# Substitutions in a nanobody against a DUF2249 protein

The target is a DUF2249 domain-containing protein from Brachybacterium.

Target sequence: MTQDLPFPGQPSQGGHQCGCDEHEADVPRLNASQIPHAIRHAAVFGALDAIRPGFAMDLVAPHDPKPLLAQAEERYAGAIDVRYLVSGPEEWVLRLTKTA

Starting nanobody, numbered sequentially along the chain: QVQLQESGGGLVQAGGSLRLSCAASGRTISELYVGWFRQAPGKEREFVAAVTRFSGSTYYADSVKGRFTISRDNAKNTVFLQMNSLKPEDTAVYYCAGPRLLRSTIREEDLAYWGKGTQVTVSS

All structures and binding outcomes here are computed, not measured.

## F54I + R107Q

Problem: The binder's Phe54 (CDR2) rests against target Leu69, Ala70, Glu73 and Val82, while its Arg107 (CDR3) grazes Asp4 and Leu5. Does F54I + R107Q weaken the predicted hold?

Solution: Yes, it does. The variant has no reliable pose, perhaps because isoleucine cannot cover the ring's patch. The starting design remains the parent, the best design so far.

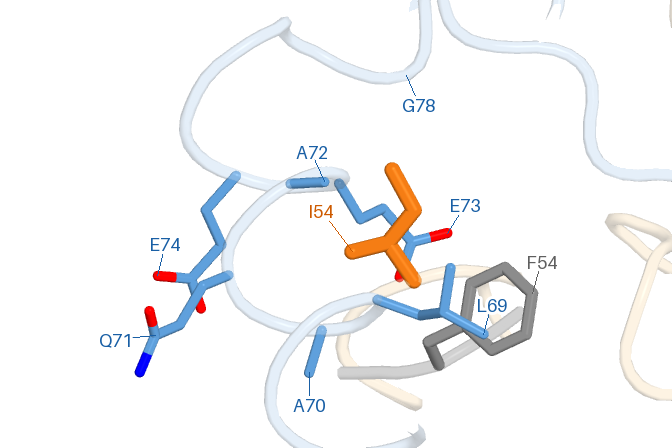
F54I near target Leu69, Ala70 and Glu73, with the old side chain gray, the new one orange and target residues blue. In every panel, a dashed line is a polar contact in that particular model; only those that persist from model to model count as bonds in the text.

## S57R + L101V

Problem: The binder's Ser57 (CDR2) has no lasting contact, and its Leu101 (CDR3) brushes target Gly78, Ala79 and Thr99. What is the likely effect of S57R + L101V?

Solution: A predicted gain, making this the parent. Arg57 meets target Pro8 and forms a salt bridge with Glu74, which binder Ser55 now hydrogen-bonds. Val101 makes no steady contact. Charge pairing may help, though neither substitution is tested alone.

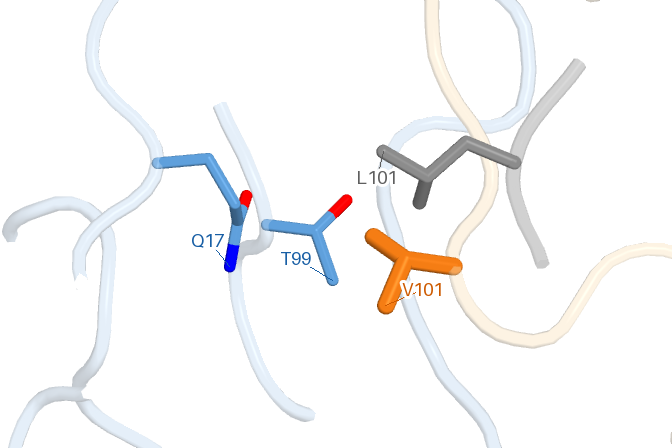
L101V near target Gln17 and Thr99.

## R53Y + L111W

Problem: The binder's Arg53 (CDR2) salt-bridges target Glu73 and hydrogen-bonds the backbone of Gly78 and Ile80. Its Leu111 (CDR3) touches target Leu5. Is R53Y + L111W worth synthesizing for tighter binding?

Solution: No, predicted binding is far worse, with no dependable pose. Tyrosine cannot supply arginine's charge, and tryptophan's bulk may also interfere.

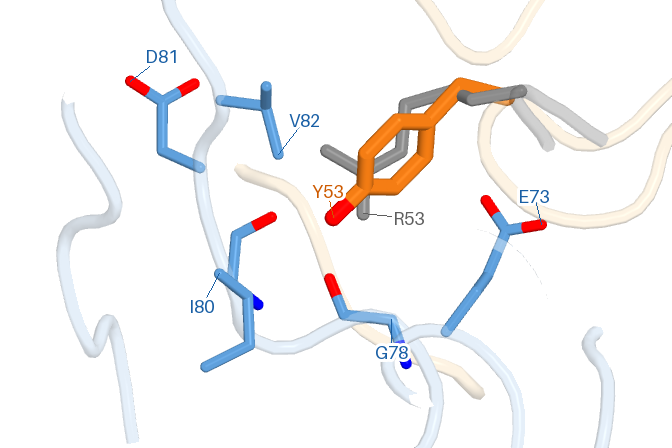
R53Y beside target Glu73, Gly78 and Ile80.

## Y59D

Problem: The binder's Tyr59 (CDR2) lies against target Pro6 and Phe7. Does Y59D loosen the modelled grip?

Solution: No, the modelled grip becomes firmer, and this is the new parent. Asp59 has no steady partner, the pose shifts, and binder Phe37, Phe47 and Thr52 release target Leu5, Pro6 and Pro8. Those N-terminal contacts seem dispensable, but their loss does not explain the gain.

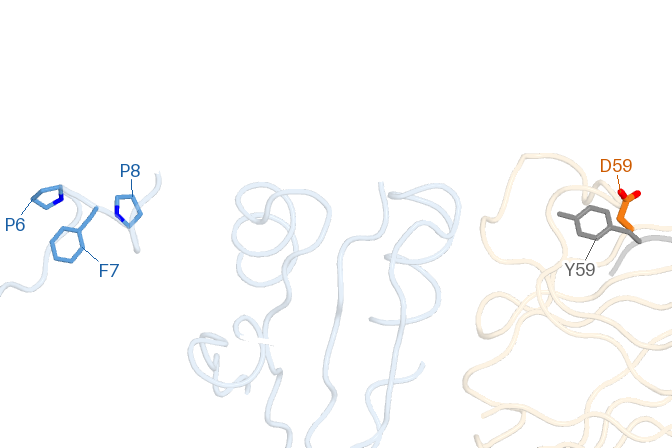
Y59D near target Pro6, Phe7 and Pro8.

## E31I + F54P

Problem: The binder's Glu31 (CDR1) leans on target Arg83 and Tyr84, hydrogen-bonding the latter's backbone. Its Phe54 covers the patch around Leu69 and bonds to Glu73 through its own backbone. What should we expect from E31I + F54P?

Solution: A large predicted loss, with no credible pose. Isoleucine's side chain cannot hydrogen-bond, and proline lacks both an aromatic ring and a backbone NH, so either could be responsible.

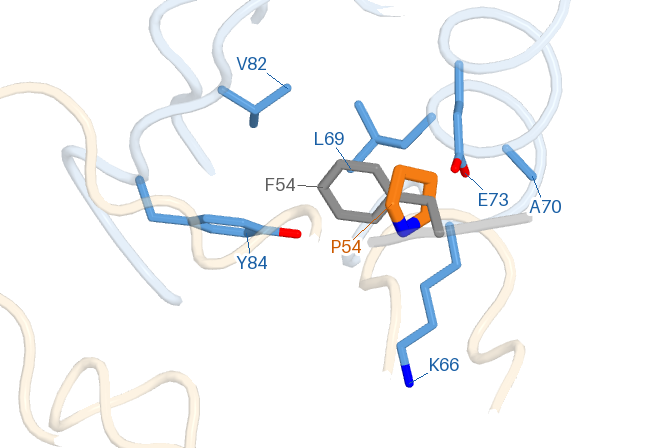
F54P beside target Leu69, Ala70, Glu73 and Val82.

## R27W + R57V

Problem: The binder's Arg27 (CDR1) salt-bridges target Asp81, hydrogen-bonds the Val82 backbone and touches the like-charged Arg83. Its Arg57 pairs with target Glu74. Is R27W + R57V worth making?

Solution: No, it is expected to bind far worse, and no pose is trustworthy. Removing positive charges from beside acidic target residues may contribute.

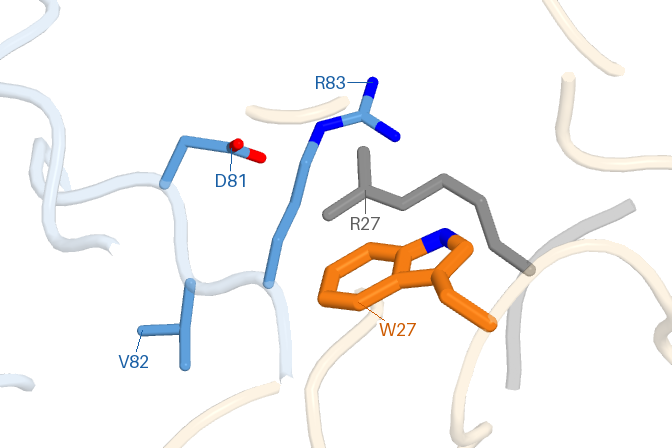
R27W beside target Asp81, Val82 and Arg83.

## S30A + L102G

Problem: The binder's Ser30 (CDR1) skims target Tyr84, and its Leu102 (CDR3) skims Ala77 and Gly78. Does S30A + L102G reduce the predicted hold?

Solution: No, the predicted hold improves, and both substitutions join the parent. Ala30 makes no steady contact, but Gly102's backbone hydrogen-bonds target Thr99. Binder Val101 now meets Asp81, and Ser104 bonds to the Ala77 backbone. Shedding leucine may let CDR3 settle closer.

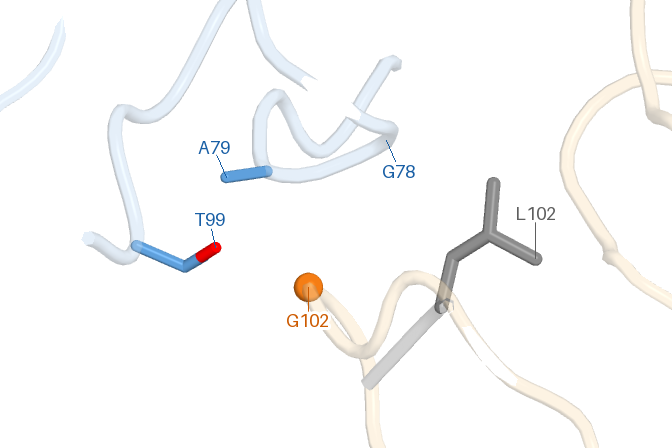
L102G near target Gly78, Ala79 and Thr99.

## R53E + S104T

Problem: The binder's Arg53 links target Glu73 and Ile80, while its Ser104 (CDR3) touches and hydrogen-bonds Ala77. What is R53E + S104T likely to do?

Solution: Predicted binding falls sharply, leaving no reliable pose. Glutamate facing target Glu73 probably turns attraction into repulsion, although threonine may share the blame.

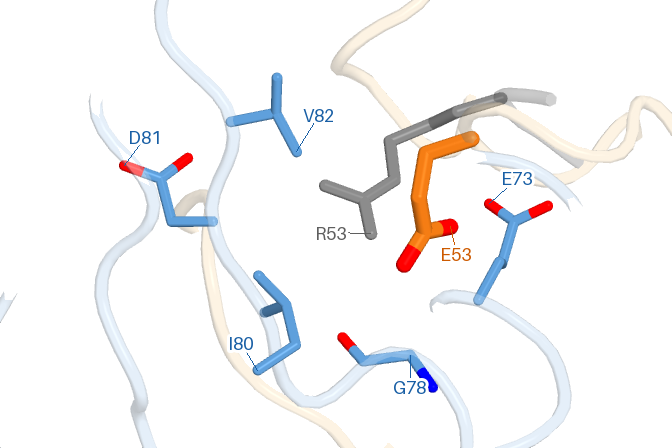
R53E beside target Glu73 and Ile80.

## R27Y + S55L

Problem: The binder's Arg27 engages target Asp81 through Arg83. Its Ser55 (CDR2) sits against Ala70 and Glu74 and hydrogen-bonds Glu73. Does R27Y + S55L merit synthesis?

Solution: No, computed binding is far weaker and the pose uncertain. Leucine puts greasy bulk where a small hydroxyl suits the target's glutamates, which may compound the loss of arginine.

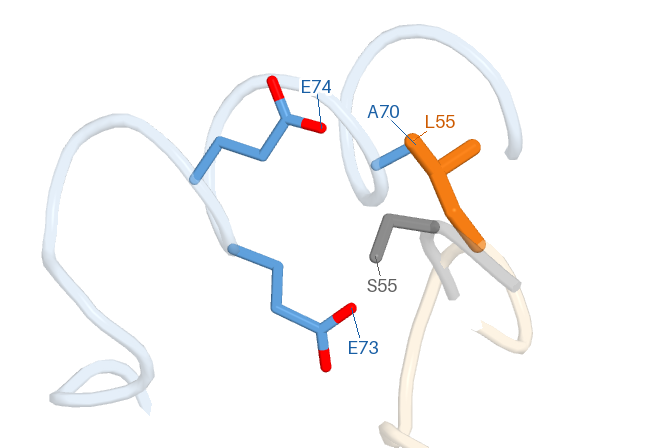
S55L beside target Ala70, Glu73 and Glu74.

## E31I

Problem: The binder's Glu31 lies along target Val82, Arg83 and Tyr84, hydrogen-bonding the Tyr84 backbone. Does E31I alone weaken the modelled hold?

Solution: Yes, greatly. Ile31 finds no steady partner and the pose moves. Binder Thr52 gains a hydrogen bond to Glu73, but Arg27 loses its bonds to Asp81 and Val82. Glutamate likely anchors CDR1 to this strand.

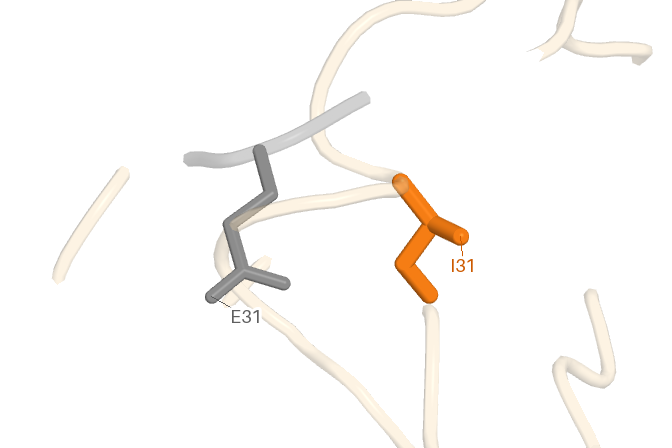
E31I, with no target residue near enough to draw.

## A30S + R57S

Problem: Neither Ala30 nor Arg57 of the binder steadily touches the target in this parent. What is the likely effect of A30S + R57S, which restores the starting residues?

Solution: A large predicted loss. Ser30 grazes target Lys66 and Tyr84, Ser57 has no lasting contact, and binder residues 53 to 55 lose their backbone hydrogen bonds to Glu73. The effect may be indirect, since the substituted residues' own contacts do not explain it.

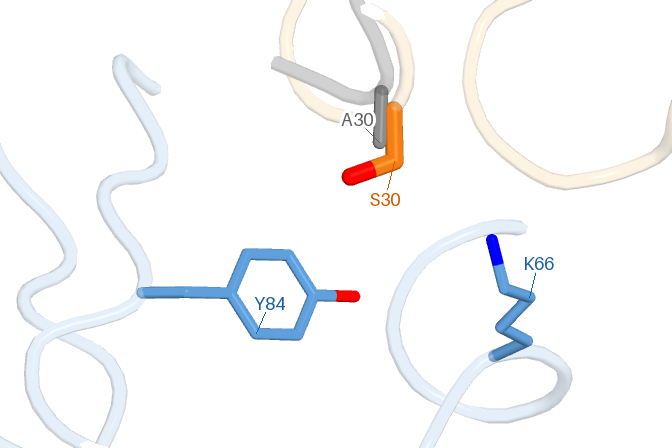
A30S near target Lys66 and Tyr84.

## R27T + G102Y

Problem: The binder's Arg27 bonds to target Asp81 and Val82, and its Gly102 backbone to Thr99. Is R27T + G102Y a good candidate for tighter binding?

Solution: No, predicted binding is much poorer. Neither new residue holds a contact and the pose shifts. Binder Arg53 reaches the Val82 backbone, but Glu31 loses its bond to Tyr84. Threonine may be too short, or tyrosine too bulky.

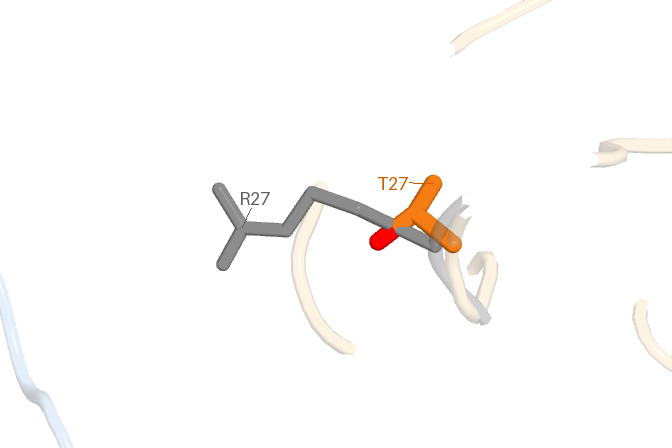
R27T, with no target residue within drawing range.

## E31H

Problem: The binder's Glu31 hugs the target strand from Val82 to Tyr84. Does E31H reduce the computed hold?

Solution: Yes, by a wide margin. His31 makes no steady contact, and binder Arg27 again lets go as the pose shifts, despite new hydrogen bonds from Thr52 to target Glu73 and Arg53 to Val82. Polarity alone seems insufficient, suggesting that glutamate's shape or charge matters.

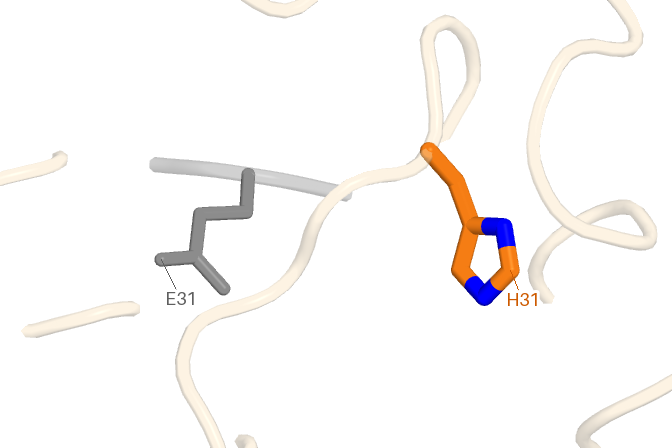
E31H, with no target residue close enough to show.

## F54V + V101T

Problem: The binder's Phe54 spans target Leu69, Ala70, Glu73 and Val82, and its Val101 touches Asp81. What should F54V + V101T do?

Solution: Predicted binding drops steeply, without a dependable pose. Valine probably leaves much of the hydrophobic patch uncovered, though threonine's role cannot be separated.

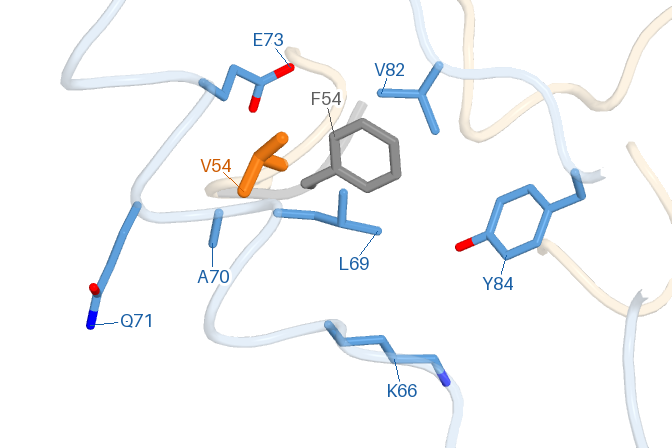
F54V beside target Leu69, Ala70, Glu73 and Val82.

## G102V + A112D

Problem: The binder's Gly102 backbone bonds to target Thr99, while its Ala112 (CDR3) has no steady contact. Is G102V + A112D worth synthesizing?

Solution: Yes, it is predicted to bind better and becomes the parent. In a shifted pose, Val102's backbone hydrogen-bonds target Asp81 and Thr99, binder Arg100's backbone bonds to Arg83, and Thr52 meets Glu73. Asp112 has no lasting partner. Binder Arg27 gives up Asp81 and Val82, and Ser104 its Ala77 bond. Valine favors extended backbones, which may help CDR3 align with the target strand, though Asp112 could also contribute.

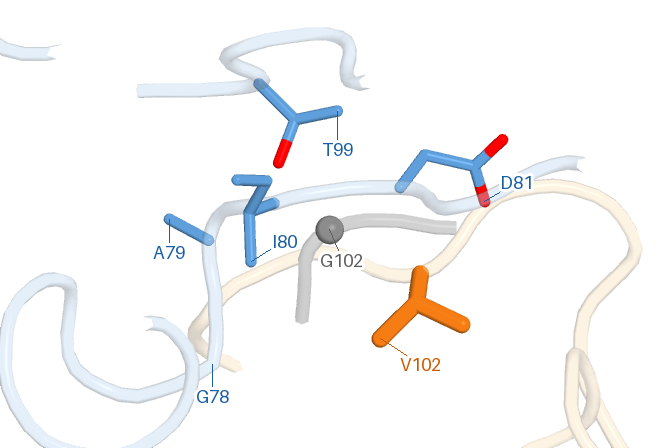
G102V near target Ala79, Asp81 and Thr99.

## R27N + F54V

Problem: The binder's Arg27 now just rests against target Arg83, while its Phe54 still covers the Leu69 patch. Does R27N + F54V weaken the predicted hold?

Solution: Yes, severely, and no reliable pose emerges. With Arg27's salt bridge already gone, the missing ring is the likelier cause, but this remains an inference.

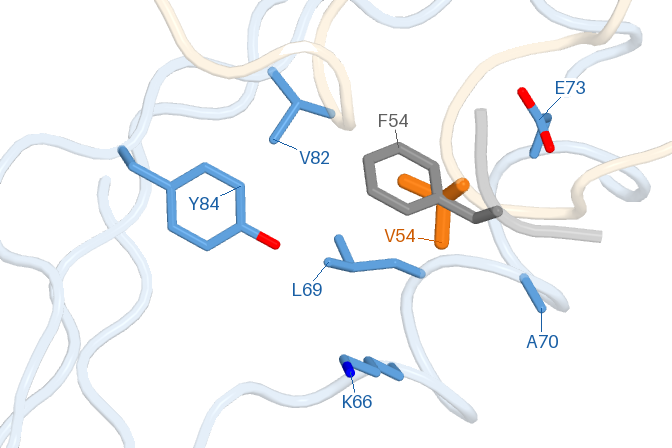
F54V near target Leu69, Ala70, Glu73 and Val82.

## R27Y + R53K

Problem: The binder's Arg27 touches target Arg83, and its Arg53 bonds to Glu73 and the Ile80 backbone. What is the likely effect of R27Y + R53K?

Solution: A large predicted loss, with no credible pose. Lysine keeps the charge but may not bridge both partners as arginine's broad guanidinium group does. Tyr27 could also be at fault.

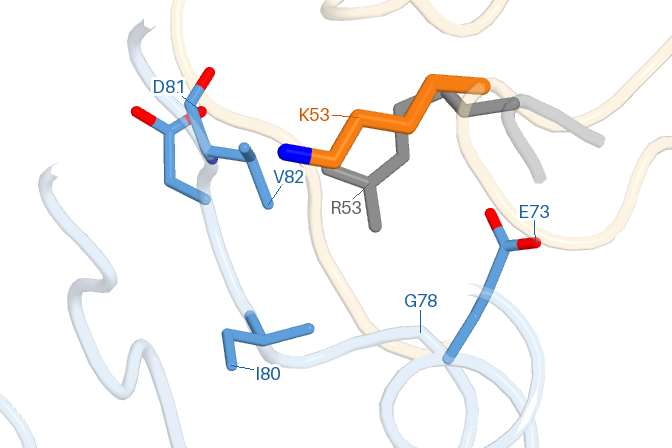
R53K beside target Glu73 and Ile80.

## The best design

The best design carries S30A + S57R + Y59D + L101V + L102V + A112D. It is predicted to bind far better than the start, with a confidently modelled interface.

Its sequence: QVQLQESGGGLVQAGGSLRLSCAASGRTIAELYVGWFRQAPGKEREFVAAVTRFSGRTDYADSVKGRFTISRDNAKNTVFLQMNSLKPEDTAVYYCAGPRVVRSTIREEDLDYWGKGTQVTVSS

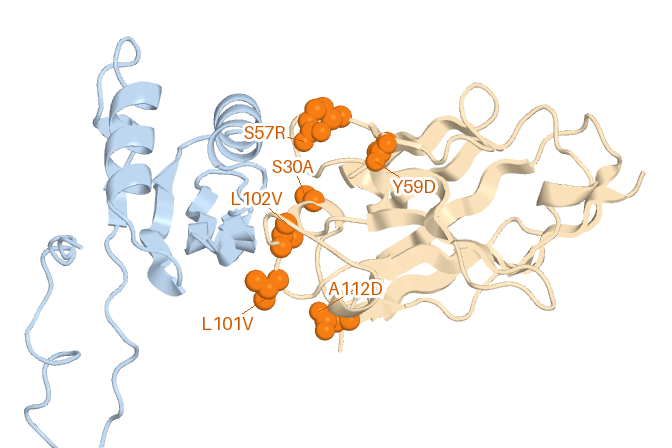
The whole final complex, with the target pale blue, the binder pale orange and side chains that differ from the start as orange spheres.

## What this target wants

At the target helix, the predictions favor a CDR2 with arginine at 53 for Glu73 and Ile80, phenylalanine at 54 over Leu69, Ala70 and Val82, a small hydroxyl at 55, and arginine at 57 near Glu74. These preferences rest on paired substitutions.

Along the target strand from Asp81 to Tyr84, they favor glutamate at binder position 31, the best-isolated requirement, and backbone hydrogen bonds from CDR3, with compact valines at 101 and 102. Aspartate beats tyrosine at 59, and gripping the target's N-terminal segment appears unnecessary.

The predictions discourage replacing the binder's Glu31 or Arg53, shrinking Phe54, or adding bulk at 55. Every variant replacing Arg27 also fares badly, but always alongside another substitution, so its own importance remains uncertain.